A lysine sits on a short loop between two strands of an HTH LytTR-type domain-containing protein from Enterococcus, next to an arginine. That loop and its surroundings are the site for a designed antibody Fv.

The target sequence: MRIKLFQEDALEEDRTEIYYREMTEQIEKVRQLLEDSVPQLFGLEDGEQVLLSLEEIFYIDTVDKKTFAYLRKQVYQIQGSLTFLESALSKHGFCRISKANIVNIQQIERVKSEANMRLKVVLNNQEELVISRYYRKIFQNYLKKVRGILHD

The starting antibody: VH: QVQLVQSGAEVKKPGASVKVSCKASGYNAKIGDINWMRQAPGQGLEWMGWINKTRGYTTYADKFQGRVTFTLDTSISTAYMELSRLRSDDTAVYYCARPKEQSRTFLQLLNIWGQGTLVTVSS VL: DVVMTQSPLSLPVTLGQPASISCRSSQSLLDLNGRNYLHWYLQKPGQSPQLLIYLASNRYSGVPDRFSGSGSGTDFTLKISRVEAEDVGVYYCMQDYQIPSTFGQGTKLEIK

This is the structural model for those sequences.
Amino acid sequence: MRIKLFQEDALEEDRTEIYYREMTEQIEKVRQLLEDSVPQLFGLEDGEQVLLSLEEIFYIDTVDKKTFAYLRKQVYQIQGSLTFLESALSKHGFCRISKANIVNIQQIERVKSEANMRLKVVLNNQEELVISRYYRKIFQNYLKKVRGILHD
Amino acid sequence: QVQLVQSGAEVKKPGASVKVSCKASGYNAKIGDINWMRQAPGQGLEWMGWINKTRGYTTYADKFQGRVTFTLDTSISTAYMELSRLRSDDTAVYYCARPKEQSRTFLQLLNIWGQGTLVTVSS
Amino acid sequence: DVVMTQSPLSLPVTLGQPASISCRSSQSLLDLNGRNYLHWYLQKPGQSPQLLIYLASNRYSGVPDRFSGSGSGTDFTLKISRVEAEDVGVYYCMQDYQIPSTFGQGTKLEIK
């Protein structure tokens, strides 16, 4: 593979063009590396790794120091702490809502007020998660930044 | 390739409990995620809930919440459904079902079914 | 809960003729990725249910091509282009979009 780099100060954004005769595994890996603005999350199933689509994840939790991703009808163990995942996934619609939970806001159907300054999140599959008192303001601010909740 | 073999028919009195087993068989068979359904005589199918193989996460239909318990024993590739405080309207054939070994991240197809277990509740 | 309503509940059909079964859900079964979480099952007499169609329109492996599914959102249809004797049984639609998963009442297909 031949590589040449050109510096052009007038570009509005960096760009890459790949010219090839045949699609190879090497070229595919380079394309994936350059397109990877989205973290890749792998789930474990019977000792095999399964690539998870972030948009299919409803929420992430921690149980007994293990981290799990919850899809519509599937549960996978995943790598990473909630602190790490909170940071890594924040630009992709994931928000920490308690010590134990991160939610995908794309999967939220509605949010209800609860007693003691808590919120209840109802997901598209009708599962419910509680936003703890400490995380309430963080969650509301996150929604304002990402969804543009405005009509007030 | 994988088959689900359920325990035999049972006759119970009102107020009793029943525990139905569902065993995965076949070469290197593993139990997998298990959904439980029932079918009263002459009636349609009713989903009772499911149990996930990864951590034993369970979801029960509200109708059965508090009366049903799903468990997995991975060491013998067997799932169990226990229904307590039986009533006459719990008379049904009970089915376990699972997806094939191949997983989809967005889909769980019930394409392997046990043969069914008739539970009769009568005085 | 999502209520699944099938029509008709009884379907007598002449061999070789087409059959059509309707399934309507009380709520949309369409997800953010354009998938309709509706499946069709056939329960032949004395047997456990078997999968026919998944995600509204996909035939499961080994299912004859005379079976087809269509629809989106809340309205779905199963069609059999030419009914054969082995098609006798009760057909169920099922949603697994929301918890709890729910089935339609069933459509009993019989040869008249």

The lysine is Lys73, flanked by Arg72 and Gln74. Antibody residues are marked HC (heavy chain) or LC (light chain) and numbered sequentially along each chain; unmarked residues belong to the target. All structures and binding effects here are computed, and none has been tested in the lab. Each mutant is built on the best design so far, called the template.

HC Phe106Gly removes a CDR-H3 ring that rests against Glu56. It yields a binder predicted to grip the target far more firmly than the starting design, and becomes the template. The glycine forms a backbone-to-backbone hydrogen bond with Lys73, while HC Trp47, HC Asn52 and HC Tyr57 gain contacts with Lys73, Gln74 and Val75, respectively. A smaller, more flexible residue probably lets the loop settle closer, outweighing lost bonds to Glu45 and Glu56.

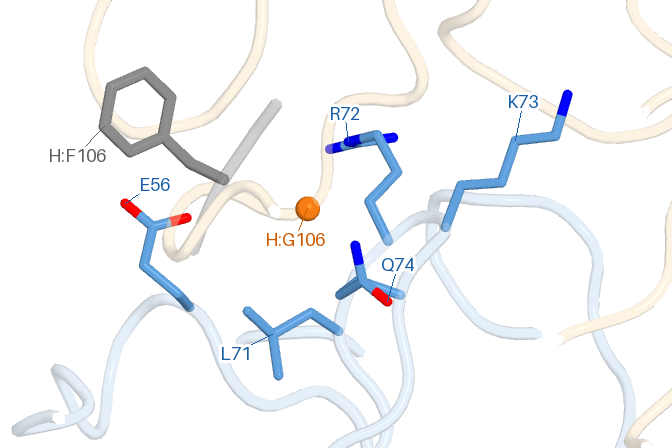
HC Phe106Gly near Glu56 and Lys73, with the old side chain gray, the new residue orange and target residues blue. These views use one predicted model apiece and draw its polar contacts as dashes; the text goes by what most predictions agree on, which may be fewer bonds.

HC Trp50Asp replaces a CDR-H2 ring lying against Lys73 and Gln74. For predicted binding, it is very harmful, and no reliable complex emerges. An acid might seem a natural partner for lysine, but aspartate probably cannot replace tryptophan's broad packing surface.

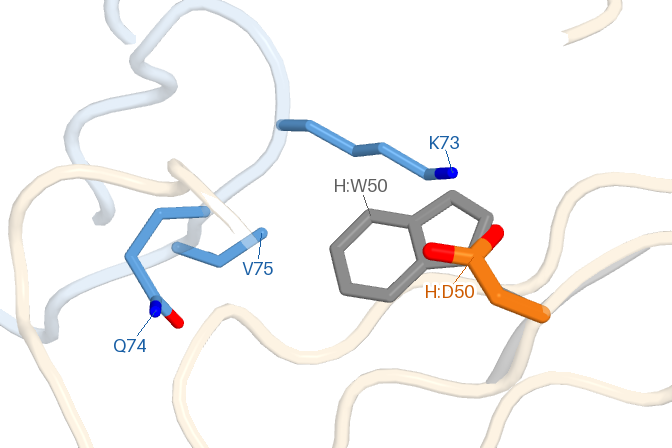
HC Trp50Asp, overlaid on the template's pose, beside Lys73, Gln74 and Val75.

HC Ser103Pro/LC Ser101Gly changes two serines: the first grazes Leu71, Gln74 and Tyr76, and the second hydrogen-bonds to Lys73. This mutant is expected to bind far less tightly than the template. It has no dependable placement to inspect. Proline may distort CDR-H3, and glycine lacks the hydroxyl that meets Lys73, but their effects cannot be separated.

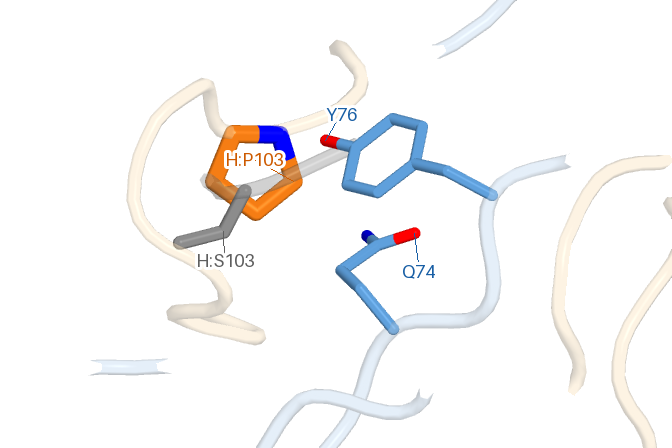
HC Ser103Pro with Gln74 and Tyr76.

HC Trp50Leu/LC Tyr97Asp replaces the tryptophan against Lys73 and Gln74, plus a tyrosine that leans on Arg72 and bonds to it through the backbone. The modelled grip is far weaker than the template's, with no convincing bound arrangement. Losing aromatic surface around the target loop is a plausible cause, though either replacement could be responsible.

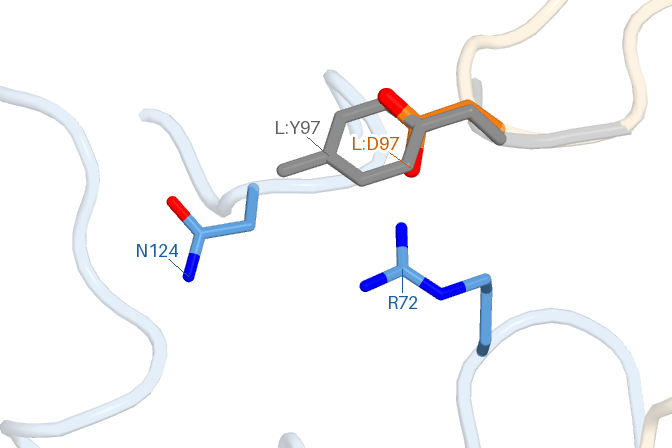
LC Tyr97Asp, overlaid on the template's pose, near Arg72 and Asn124.

HC Arg55Trp/LC Tyr37Gly removes an arginine that pairs with Asp61, hydrogen-bonds to Tyr70 and touches Val63 and Phe68, along with a tyrosine against Arg72. The computed effect on binding is severely harmful. The antibody docks differently, with the tryptophan against Ile108, Leu143 and Leu150 and its backbone bonded to Val111. These contacts seem a poor substitute for the original fit.

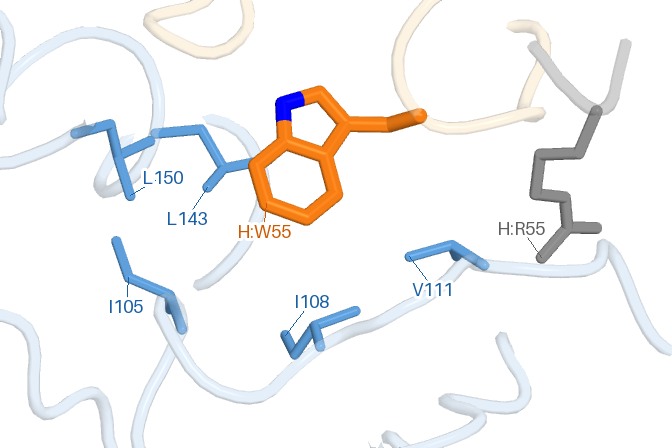
HC Arg55Trp near Ile108, Val111, Leu143 and Leu150, with the template overlaid on the mutant's pose.

LC Gln98Ala/LC Ile99Tyr alters neighbours in CDR-L3. The glutamine touches Asn125 and hydrogen-bonds to Gln126; the isoleucine touches Glu127 and shares a backbone bond with Asn125. The mutant is predicted to bind more tightly and becomes the template. Alanine retains only the Asn125 contact, while tyrosine keeps isoleucine's interactions and adds packing against Lys73 and Asn125. Extra cover for the lysine may explain the gain, although neither replacement is tested alone.

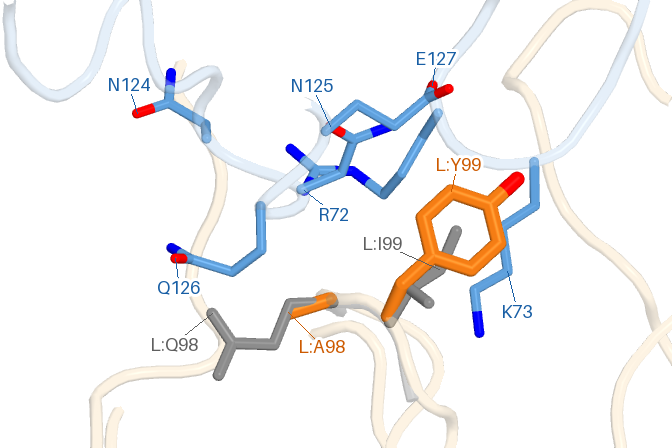
LC Gln98Ala/LC Ile99Tyr with Lys73, Asn125, Gln126 and Glu127.

HC Gln102Lys changes a residue that lies against Glu45, Gln74 and Tyr76 and hydrogen-bonds to Gln74 and the Val75 backbone. The resulting binder is predicted to grip about as firmly as the template, which stays. Lysine keeps these contacts except the hydrogen bond to Gln74, and the HC Ser103 backbone gains one to Tyr76. It looks like an even trade.

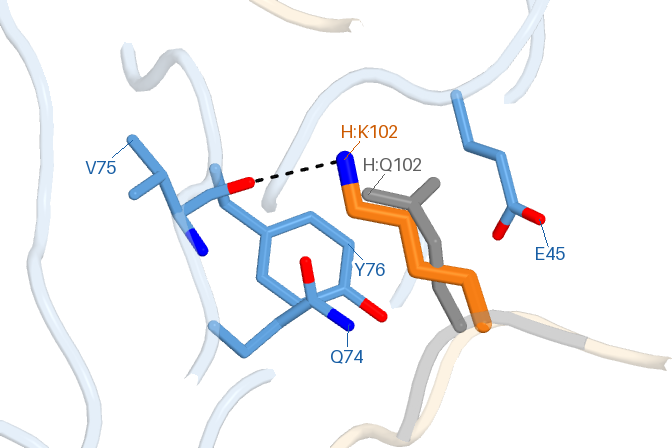
HC Gln102Lys among Glu45, Gln74, Val75 and Tyr76.

LC Leu32Met swaps a CDR-L1 side chain that touches Gln106. For computed binding it is inconsequential, and it is not kept. Methionine also reaches Gln107, and LC Ala98 meets Gln126, but this extra contact toward the rim apparently adds little.

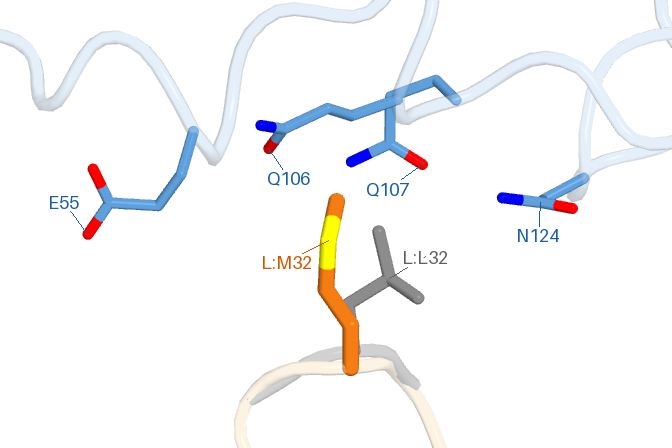
LC Leu32Met beside Gln106 and Gln107.

HC Trp50Leu/LC Tyr97Gln exchanges the ring against Lys73 and Gln74 for leucine, and the ring against Arg72 for a neutral amide. The mutant is expected to bind far less tightly than the template and cannot be placed reliably. The earlier aspartate's charge is therefore unlikely to be the whole problem; the shared leucine could account for both results.

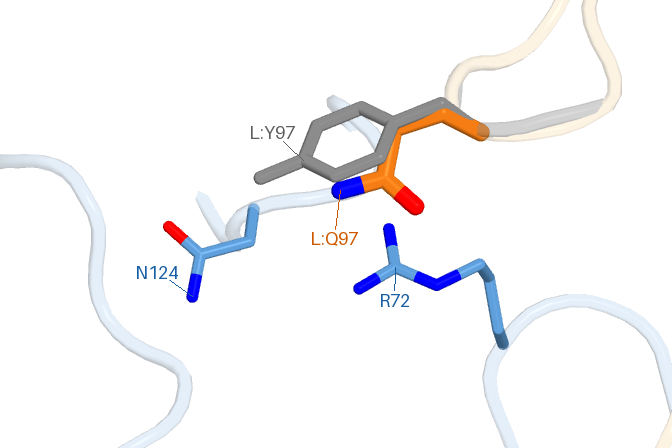
LC Tyr97Gln, overlaid on the template's pose, near Arg72 and Asn124.

HC Ser103Arg/LC Leu32Ile enlarges the serine that skims Leu71, Gln74 and Tyr76 and reshapes the leucine against Gln106. It yields a far weaker predicted grip, with no trustworthy contacts to explain why. Both mutants altering HC Ser103 fare badly, perhaps because the loop needs a small, adaptable residue there, but each carries a second replacement.

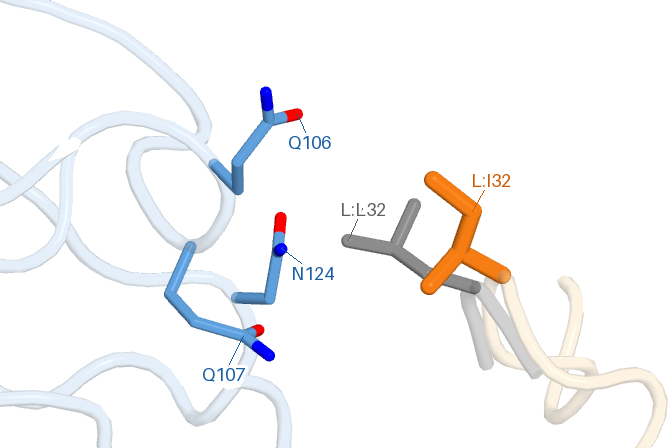
LC Leu32Ile, overlaid on the template's pose, near Gln106, Gln107 and Asn124.

HC Arg55Met/LC Ser101Glu replaces the arginine contacting Asp61, Phe68 and Tyr70, and the serine bonded to Lys73. For modelled binding, the pair is very harmful. Glutamate forms a salt bridge with Lys73 and methionine rests on Val63 and Phe68, but arginine's polar bonds vanish and the antibody shifts. HC Thr54 loses Phe68 and the Val75 backbone, and HC Gln102 stops packing against Gln74. The new charge pair apparently cannot repay that disruption.

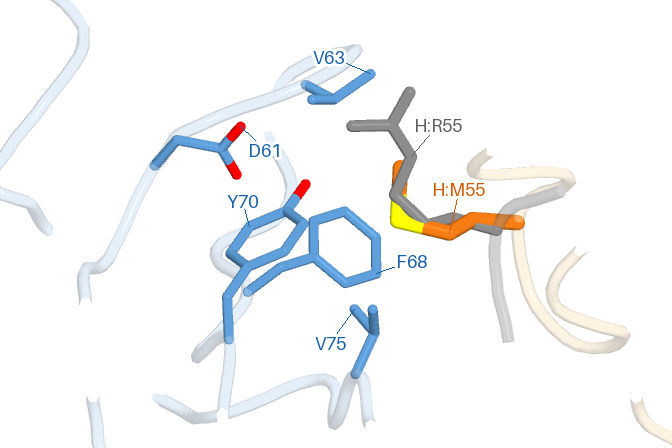
HC Arg55Met with Asp61, Val63, Phe68 and Tyr70.

LC Asp96Gln neutralizes an aspartate that sits against Lys73 in a salt bridge. Taken alone, this replacement is predicted to leave binding far weaker than the template's, with no well-defined complex. The likely reason is that a lysine so enclosed by the antibody needs a well-placed countercharge.

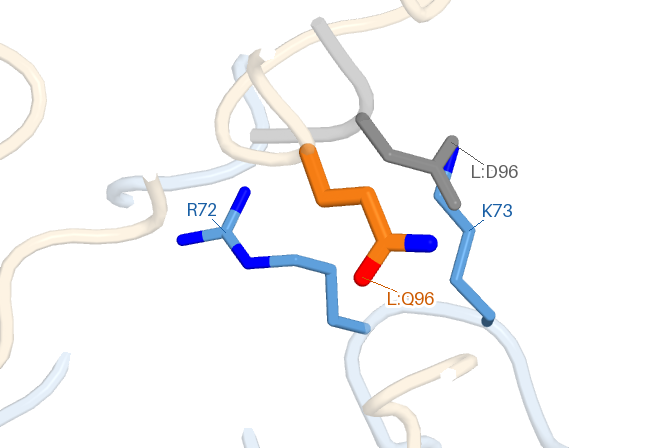
LC Asp96Gln beside Arg72 and Lys73.

HC Asn52Ala/HC Gln102Lys trims an asparagine that bonds to Gln74 and touches Val75, and revisits the glutamine lying along Glu45, Gln74 and Tyr76. The predicted grip is firmer, and this mutant becomes the template. Alanine still touches Val75, lysine sits as it did before, and HC Thr54 gains packing against Val75 and Tyr76. Since the lysine alone makes little difference, the gain points to alanine, by itself or in combination. Its small size may let CDR-H2 approach the strand.

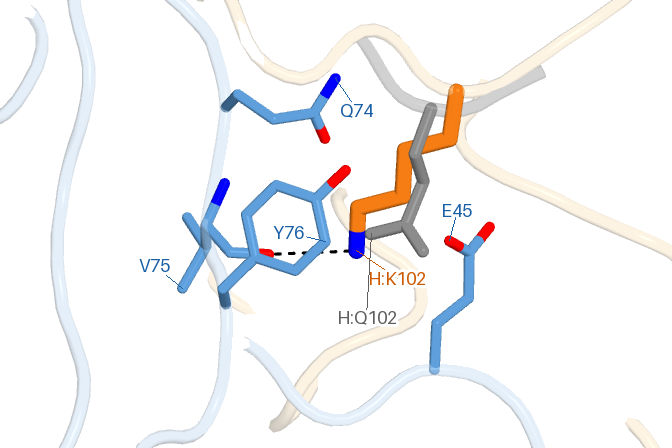
HC Gln102Lys in the double mutant, with Glu45, Gln74, Val75 and Tyr76.

LC Arg35Met removes the charge from a CDR-L1 residue paired with Glu56. The effect on predicted binding is negligible, and the template stays. Methionine makes no lasting target contact, while HC Trp50 picks up Val75. The salt bridge may be worth little because water competes for it at the rim.

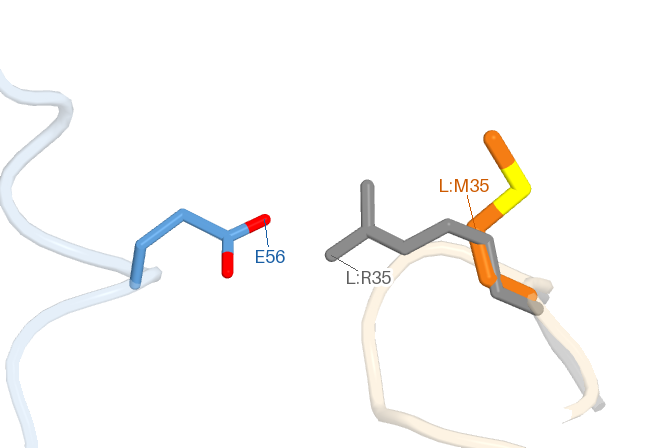
LC Arg35Met with Glu56.

LC Tyr97Phe takes the hydroxyl off the ring against Arg72. By the prediction, this mutant may well bind as tightly as the template, which is retained. Phenylalanine preserves both the packing and the backbone hydrogen bond to Arg72, suggesting that the hydroxyl is dispensable.

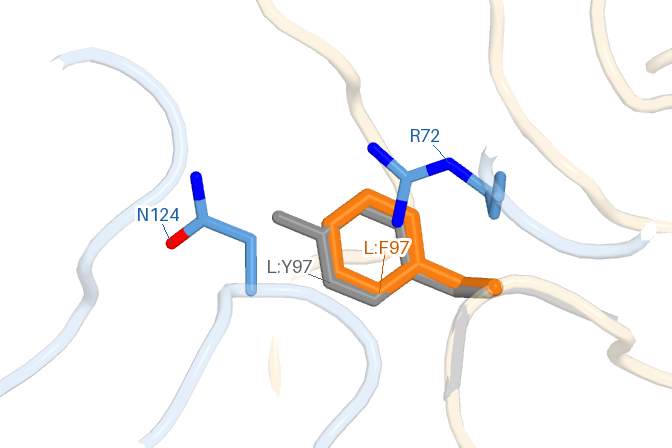
LC Tyr97Phe near Arg72 and Asn124.

LC Asn33Tyr replaces a side chain hydrogen-bonded to Glu56. It yields a binder with about the same computed grip and is not carried forward. Tyrosine lies against Glu55 and bonds to its backbone, and a like-charge approach between LC Asp31 and Glu56 disappears. These gains seem only to balance the lost bond.

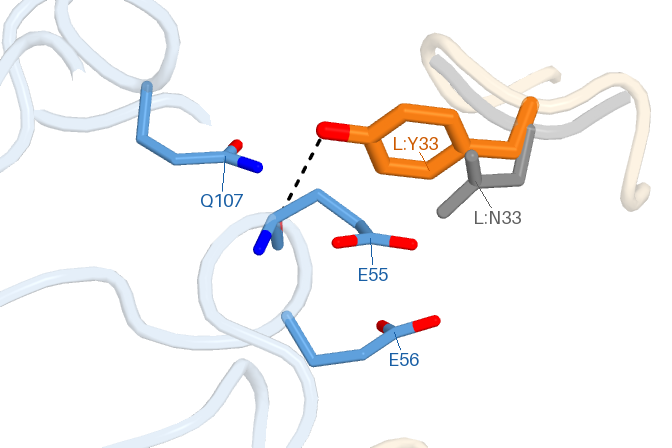
LC Asn33Tyr with Glu55, Glu56 and Gln107.

The best design overall carries HC Asn52Ala/HC Gln102Lys/HC Phe106Gly and LC Gln98Ala/LC Ile99Tyr, and is predicted to bind far better than the starting antibody.

Its sequence: VH: QVQLVQSGAEVKKPGASVKVSCKASGYNAKIGDINWMRQAPGQGLEWMGWIAKTRGYTTYADKFQGRVTFTLDTSISTAYMELSRLRSDDTAVYYCARPKEKSRTGLQLLNIWGQGTLVTVSS VL: DVVMTQSPLSLPVTLGQPASISCRSSQSLLDLNGRNYLHWYLQKPGQSPQLLIYLASNRYSGVPDRFSGSGSGTDFTLKISRVEAEDVGVYYCMQDYAYPSTFGQGTKLEIK

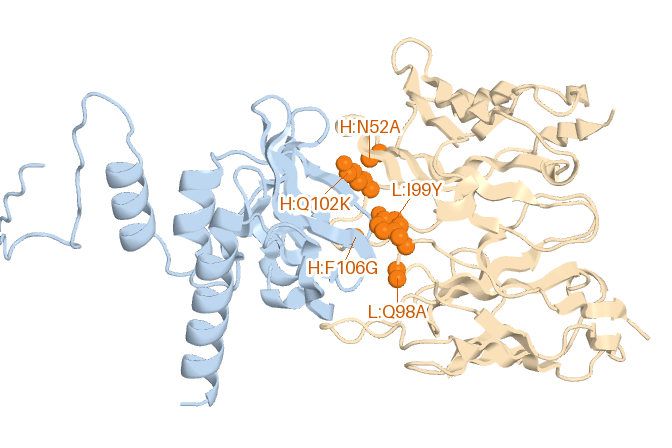
The final complex, with the target pale blue, the antibody pale orange and side chains that differ from the start as orange spheres.

Above all, the predictions favor a fitted pocket for Lys73: an acid at LC 96, tryptophan at HC 50, and glycine at HC 106 for a backbone bond. Tyrosine at LC 99, paired with alanine at LC 98, adds to that enclosure. Next door, Arg72 accepts either tyrosine or phenylalanine at LC 97. Along the strand from Gln74 to Tyr76, they favor close packing, with a small residue at HC 52 alongside lysine at HC 102.

The CDR-L1 rim is more forgiving, and single replacements at LC 32, 33 and 35 barely move predicted binding. The changes to avoid are shrinking HC Trp50 and neutralizing LC Asp96. HC Arg55, HC Ser103, LC Tyr37 and LC Ser101 are also best left alone, though that evidence comes only from double mutants. Even a new salt bridge to Lys73 is not favored when it comes with a disturbed fit around the loop.